A helical minibinder against a bacterial DUF3996 domain-containing protein

The binder covered a broad, largely hydrophobic face of β-strands on a bacterial DUF3996 domain-containing protein, along with the loops at its edges. It was 70 residues long and laid two helices across that face. All structures and effects on binding described here were computed, not measured.

Target sequence: MRKSLFILLLGVISVNLSAQDSGFGLGIIIGEPTGLSLKTWVSQKHAVDAGIAWSLTNDWFHIHADYLIHNFELIDVSKGELPFYFGFGAKIGIGNNFSLGARVPVGLAYLFDDAPLDVFVEVVPALQLINQIQFQMNGGIGIRYWF

Starting binder: DEEEIIIKIMEDFLDILLIIALKYYKEKGDEKQAKEAIKYNNQLRYYFEIAVEGYKEGYEEYLKRRREKQ

Helix 1 ran from target H46 and Y67, over F88, to the strand and loop spanning L129 to I133. Helix 2 returned across target F135, P125, V104 and F86 to reach N71 and E73. Each variant was made from, and compared with, the best design so far, called the baseline. Mutations were carried forward only when a variant became the new baseline.

1. A21→T/Q33→R changed an alanine that grazed target L129 and a glutamine that lay against target I133 and hydrogen-bonded to its backbone. The pair was computed to be unfavorable. The variant could not be placed reliably on the target, so there were no contacts to explain the loss or divide the blame.

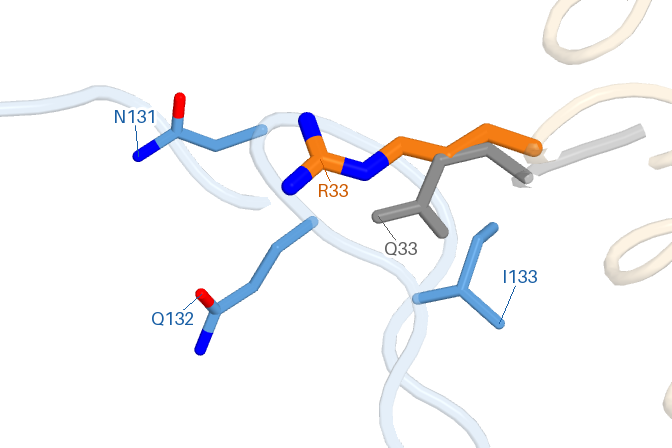
Q33→R near target N131, Q132 and I133, with the old side chain in gray, the new one in orange and target residues in blue. Each close-up shows one of several predicted models, with close polar atoms joined by dashes; the discussion ignores those that don't recur across predictions.

2. F13→I/A37→Y shrank a side chain resting on target F88 and enlarged one resting on target I133. This variant was inferior by the score, and its binding mode was uncertain. Tyrosine may have crowded the space beside target I133, though this pair alone could not show that.

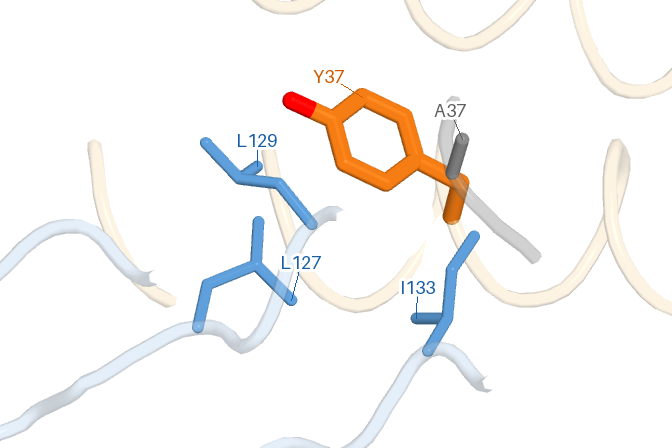
A37→Y beside target L127, L129 and I133.

3. Y25→M replaced a tyrosine that touched target I133 and hydrogen-bonded to the target backbone at L129, N131 and Q132. The mutation was expected to reduce affinity sharply, and no dependable pose emerged. Methionine lacks both the rigid ring and the hydroxyl, which had probably fastened this end of helix 1 to the loop.

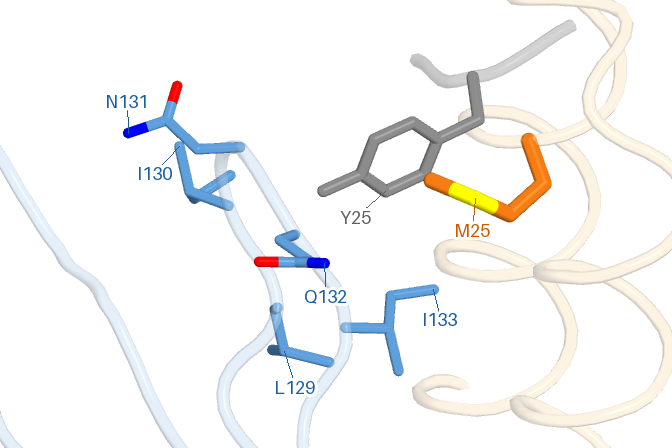
Y25→M alongside target residues L129 to I133.

4. F13→I/Q33→G altered the ring on target F88 and removed the side chain bonded to the backbone of target I133. By the score little changed, and the baseline stayed. Binder I13 still reached target F88, while G33 only brushed target I133. Neither original side chain seemed essential, which made A37→Y the likelier culprit in variant 2.

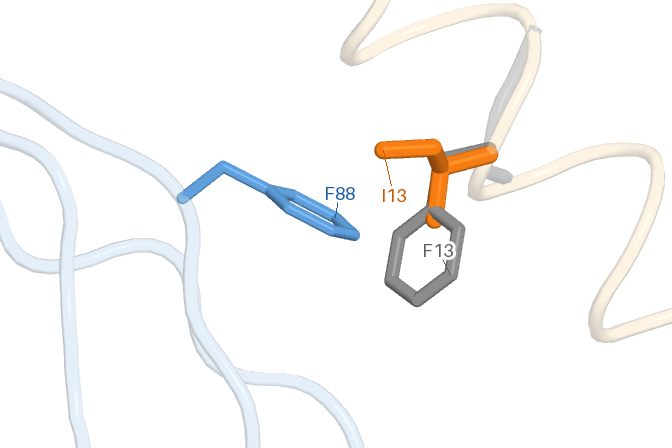
F13→I next to target F88.

5. Y55→S removed a helix 2 ring that lay against target I69, N71 and F86, at a position whose backbone hydrogen-bonded to N71. The result was far superior by the score and became the baseline. S55 kept the backbone bond, added a side-chain bond to target N71, and touched target F84 and F86. A small polar residue probably fitted this edge more comfortably, although contacts also shifted along helix 1, so the benefit may not have been purely local.

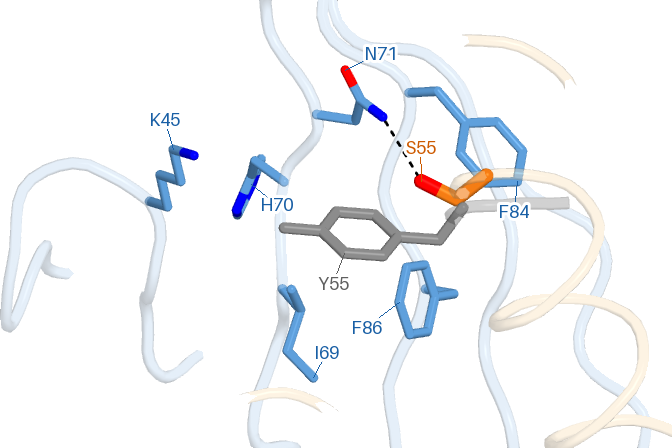
Y55→S among target I69, N71, F84 and F86.

6. L17→M/Y59→T involved a leucine contacting target A102 and L129 and a tyrosine leaning on target E73. Together the mutations were expected to enhance affinity, and both entered the baseline. M17 extended its reach to target L100 and G101, while T59 stayed against target E73 and hydrogen-bonded to N71. Binder Y62 also met target D76. Either the longer, flexible methionine or the added polar contact could have been responsible.

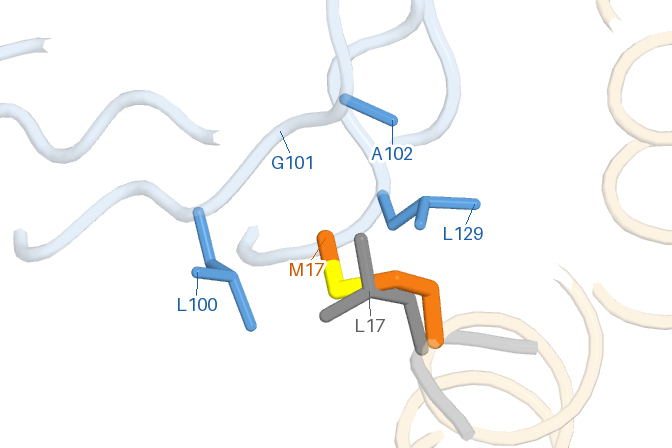
L17→M with target L100, G101, A102 and L129.

7. E3→D/F13→I/L18→V/Q43→V spanned both helices. Binder E3 and L18 had no consistent partners, F13 covered target F88, G89, A90 and A102, and Q43 skimmed target F135. The set was computed to be favorable and became the baseline. D3 formed a salt bridge with target K45 and a hydrogen bond with H46, I13 retained only target F88, and V18 and V43 settled against target L129 and F135, respectively. Charge pairing and added hydrophobic contact plausibly helped, but no single mutation could be credited.

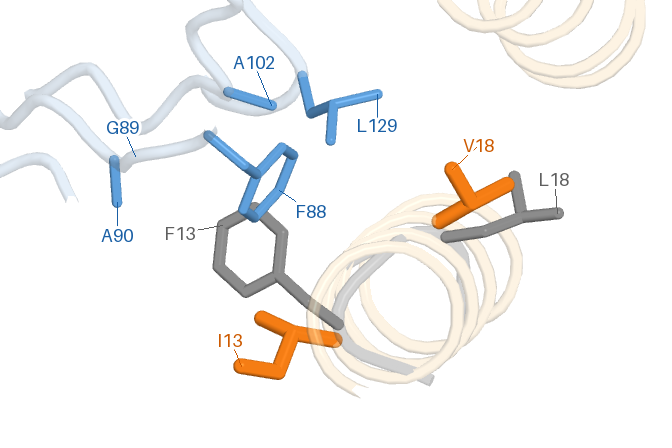
F13→I and L18→V with target F88, A90, A102 and L129.

8. I13→Y put an aromatic ring back where isoleucine touched target F88. This was computed to be strongly unfavorable. Y13 contacted target F88 and A102 and hydrogen-bonded to the backbone of G89 and R103, but the binder sat in a different pose. Since phenylalanine had been tolerated earlier, the hydroxyl's need for a polar partner may have drawn the binder out of position.

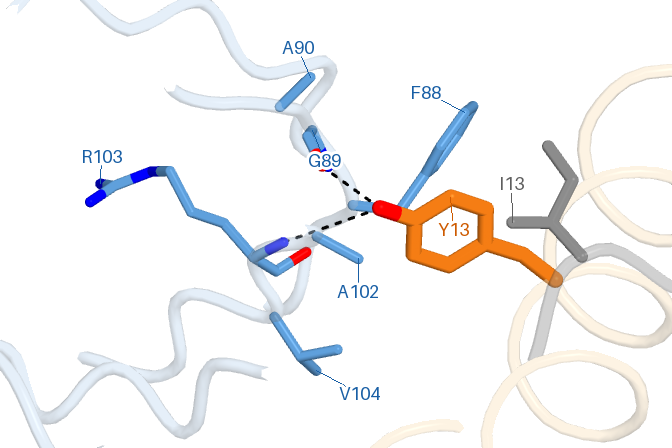
I13→Y near target F88, G89, A102 and R103, with the old binder superimposed on the new pose.

9. L44→F enlarged a helix 2 residue nestled among target V104, P125, A126 and F135. A large reduction in affinity was expected. The ring kept those neighbors and added target F88, A102, R103 and L127, yet binder M17 lost target F88 and binder Y40 traded target L127 for I133. The extra bulk apparently won its contacts at the expense of the surrounding side chains.

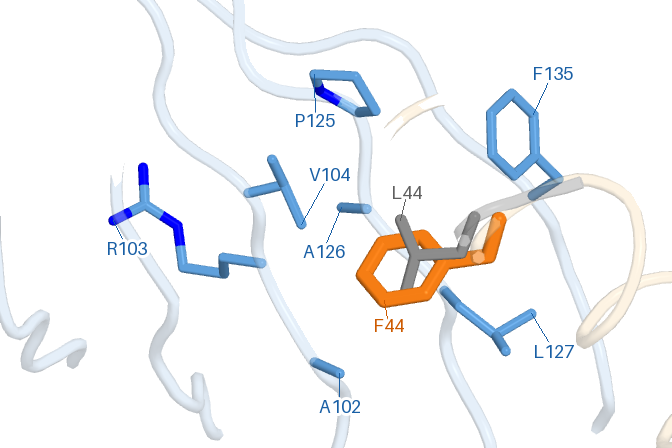
L44→F amid target V104, P125, L127 and F135.

10. Y47→M exchanged the ring lying on target P125 and F135 for a flexible chain. Predicted affinity was essentially unchanged, and the mutation was not kept. M47 held both contacts and also reached target M137, suggesting that hydrophobic cover mattered more here than the ring or its hydroxyl.

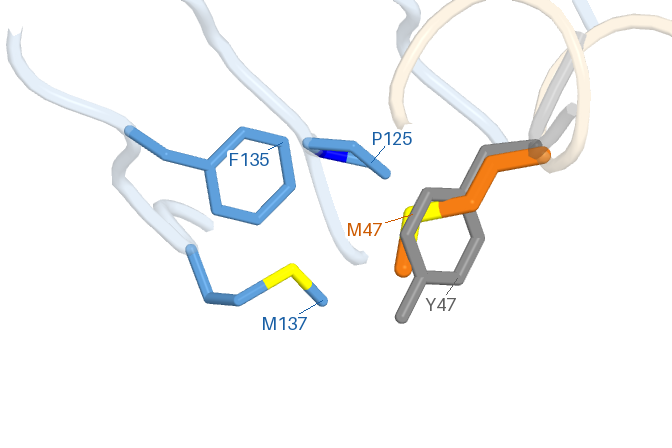
Y47→M beside target P125, F135 and M137.

11. F48→Q put an amide in place of the ring bridging target F86 and V104. The variant was markedly inferior by the score. Q48 held only target V104, and binder M17 and L44 lost some of their contacts too. Glutamine was probably a poor match for this greasy patch, where the phenylalanine also seemed to support nearby packing.

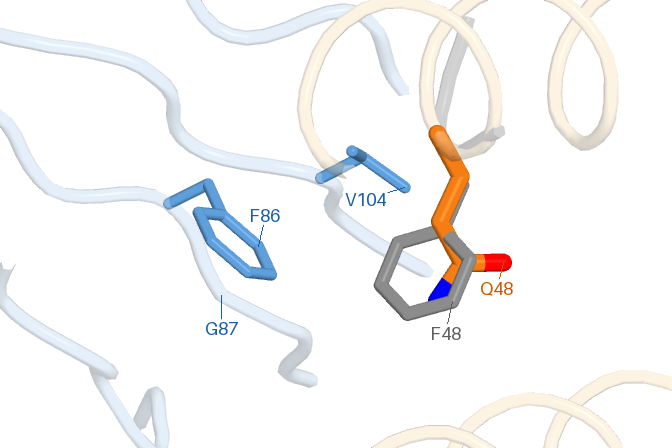
F48→Q with target F86, G87 and V104.

12. Y24→I/L44→I/F48→Q/Y62→M changed both ends and the middle of the interface. Y24 had touched target I130 and bonded to N131, L44 and F48 had covered the patch around target V104, and Y62 had lain against target E73 and D76, bonding to the latter. The combination was computed to be highly unfavorable. I24 and M62 scarcely reached the target, I44 contacted target V106 and P125, and Q48 kept only target F86. Because F48→Q had been costly alone, the share of the other mutations remained unclear.

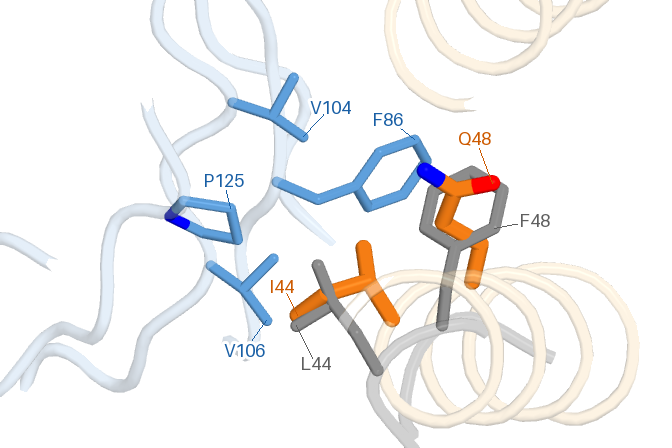
L44→I and F48→Q near target F86, V104, V106 and P125, with the old binder overlaid on the new pose.

13. L44→E/F48→V replaced the same central pair, which together spanned target F86, V104, P125, A126 and F135. It was expected to reduce affinity greatly. E44 lost target F135 and V48 lost target F86. Burying a carboxylate among nonpolar groups is costly, and valine was probably too short to bridge the patch, so either could have done the damage.

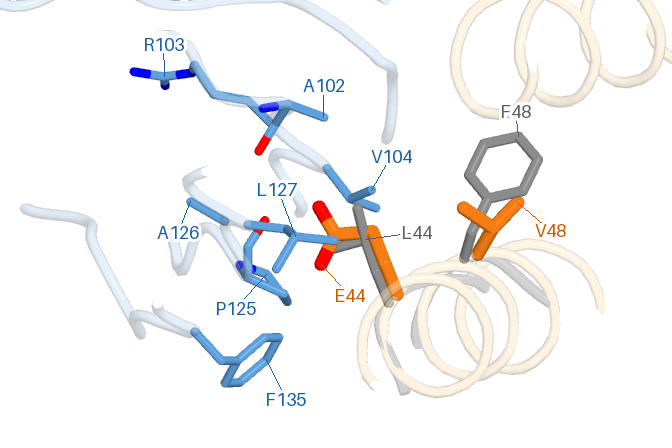
L44→E and F48→V with target V104, P125, A126 and F135.

14. D3→Q neutralized and lengthened the residue paired with target K45 and H46. By the score, it was far inferior to the baseline. Q3 gave up both the salt bridge and the hydrogen bond and rested on target I69 instead. As glutamate had not formed that salt bridge either, aspartate's short reach probably mattered along with its charge.

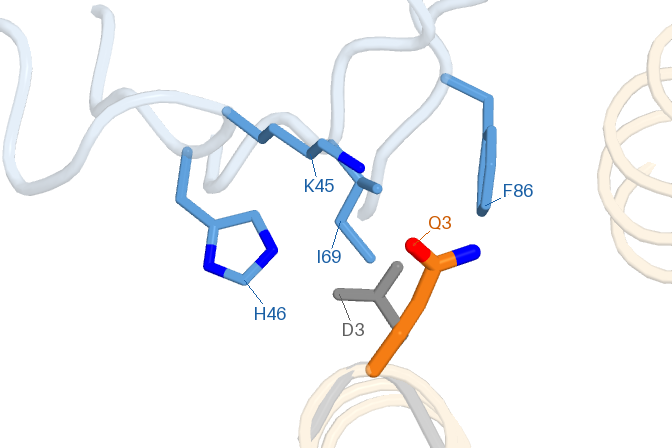
D3→Q near target K45, H46 and I69.

15. M17→L/V18→L restored the starting leucines, where M17 touched target F88, L100, A102 and L129 and V18 touched target L129. The reversion was computed to be unfavorable. L17 held only target F88 and L129, and L18 found no lasting partner. Thinner coverage of these strands was a likely cause, though the two effects could not be separated.

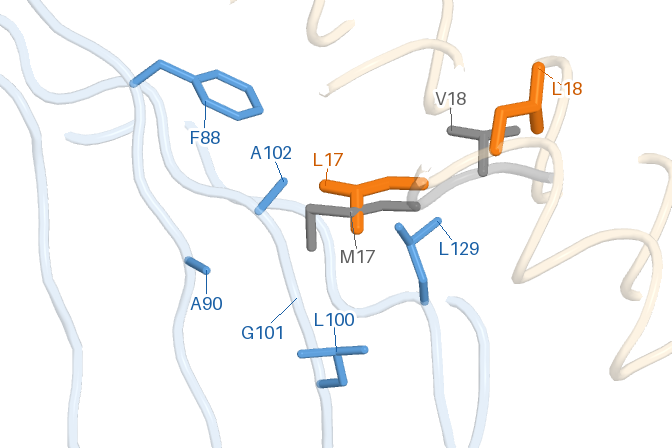
M17→L and V18→L with target F88, L100, A102 and L129.

16. A37→L enlarged the alanine facing target I133. The computed effect was about neutral, so alanine stayed. L37 maintained that contact, while binder V18 lost target L129 and binder Y24 lost its bond to target N131. The site evidently had room for leucine, even if tyrosine may have been too much.

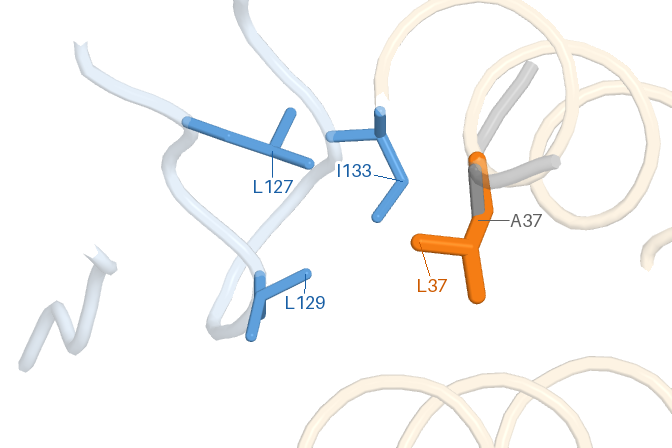
A37→L by target L127, L129 and I133, with the old binder aligned to the new pose.

17. I6→S/A51→H introduced polar groups where isoleucine lay on target H46, Y67 and I69 and alanine on target F86. Predicted affinity fell steeply. S6 hydrogen-bonded to target H46 and still touched Y67 and I69, and H51 remained on target F86, but binder V18 and L44 lost contacts farther away. Less hydrophobic bulk at position 6, or crowding at 51, may have disturbed the seating of the helices.

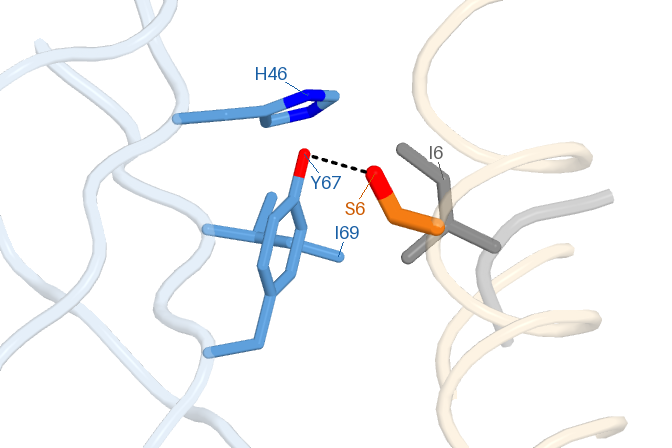
I6→S beside target H46, Y67 and I69.

18. Y24→M replaced the tyrosine that rested on target I130 and hydrogen-bonded to N131. This was computed to be very unfavorable, and the binder's placement became uncertain. Losing that hydrogen bond had been tolerated in variant 16, so the ring's fit against target I130 may have been the more important feature.

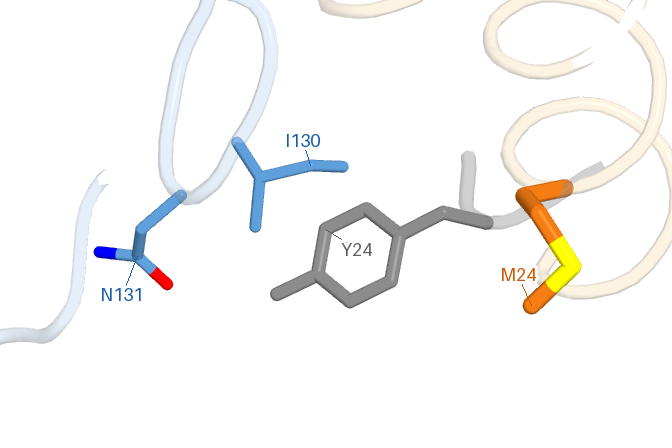
Y24→M near target I130 and N131, with the variant superimposed on the earlier design's pose.

The best design overall was variant 7, carrying E3→D/F13→I/L17→M/L18→V/Q43→V/Y55→S/Y59→T. It was far superior to the start by the score, and its interface was predicted with confidence.

Final binder: DEDEIIIKIMEDILDIMVIIALKYYKEKGDEKQAKEAIKYNNVLRYYFEIAVEGSKEGTEEYLKRRREKQ

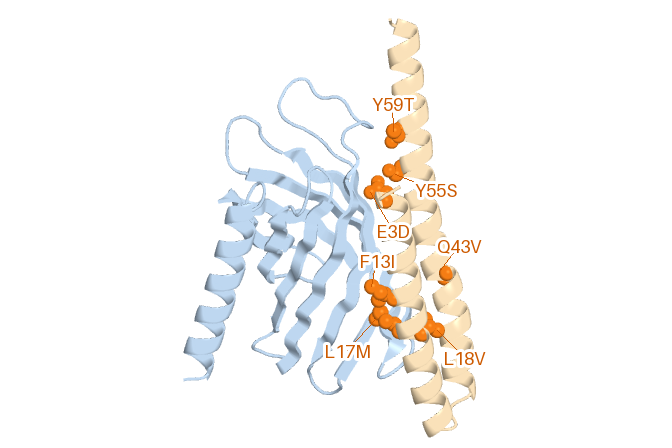
The whole final complex, with the target in pale blue, the binder in pale orange and side chains that differ from the start as orange spheres.

The predictions favored a closely fitted hydrophobic center, with binder L44 and F48 over target F86, V104, P125 and F135. On helix 1, they preferred M17 and V18, as a pair, around target L100 and L129. At the edges they favored specific side chains: tyrosines at binder positions 24 and 25 against target L129 to I133, aspartate at 3 beside target K45 and H46, and a small hydrogen-bonding serine at 55 by target N71, possibly helped by threonine at 59.

Binder positions 13, 33, 37 and 47 allowed some latitude. The changes to avoid were a larger ring at 44, a polar residue at 48, tyrosine at 13, loss of the charge at 3, methionine at 24 or 25, and polar substitutions at 6 and 51 together. Extra contacts brought no predicted benefit when they displaced neighboring side chains or shifted the pose.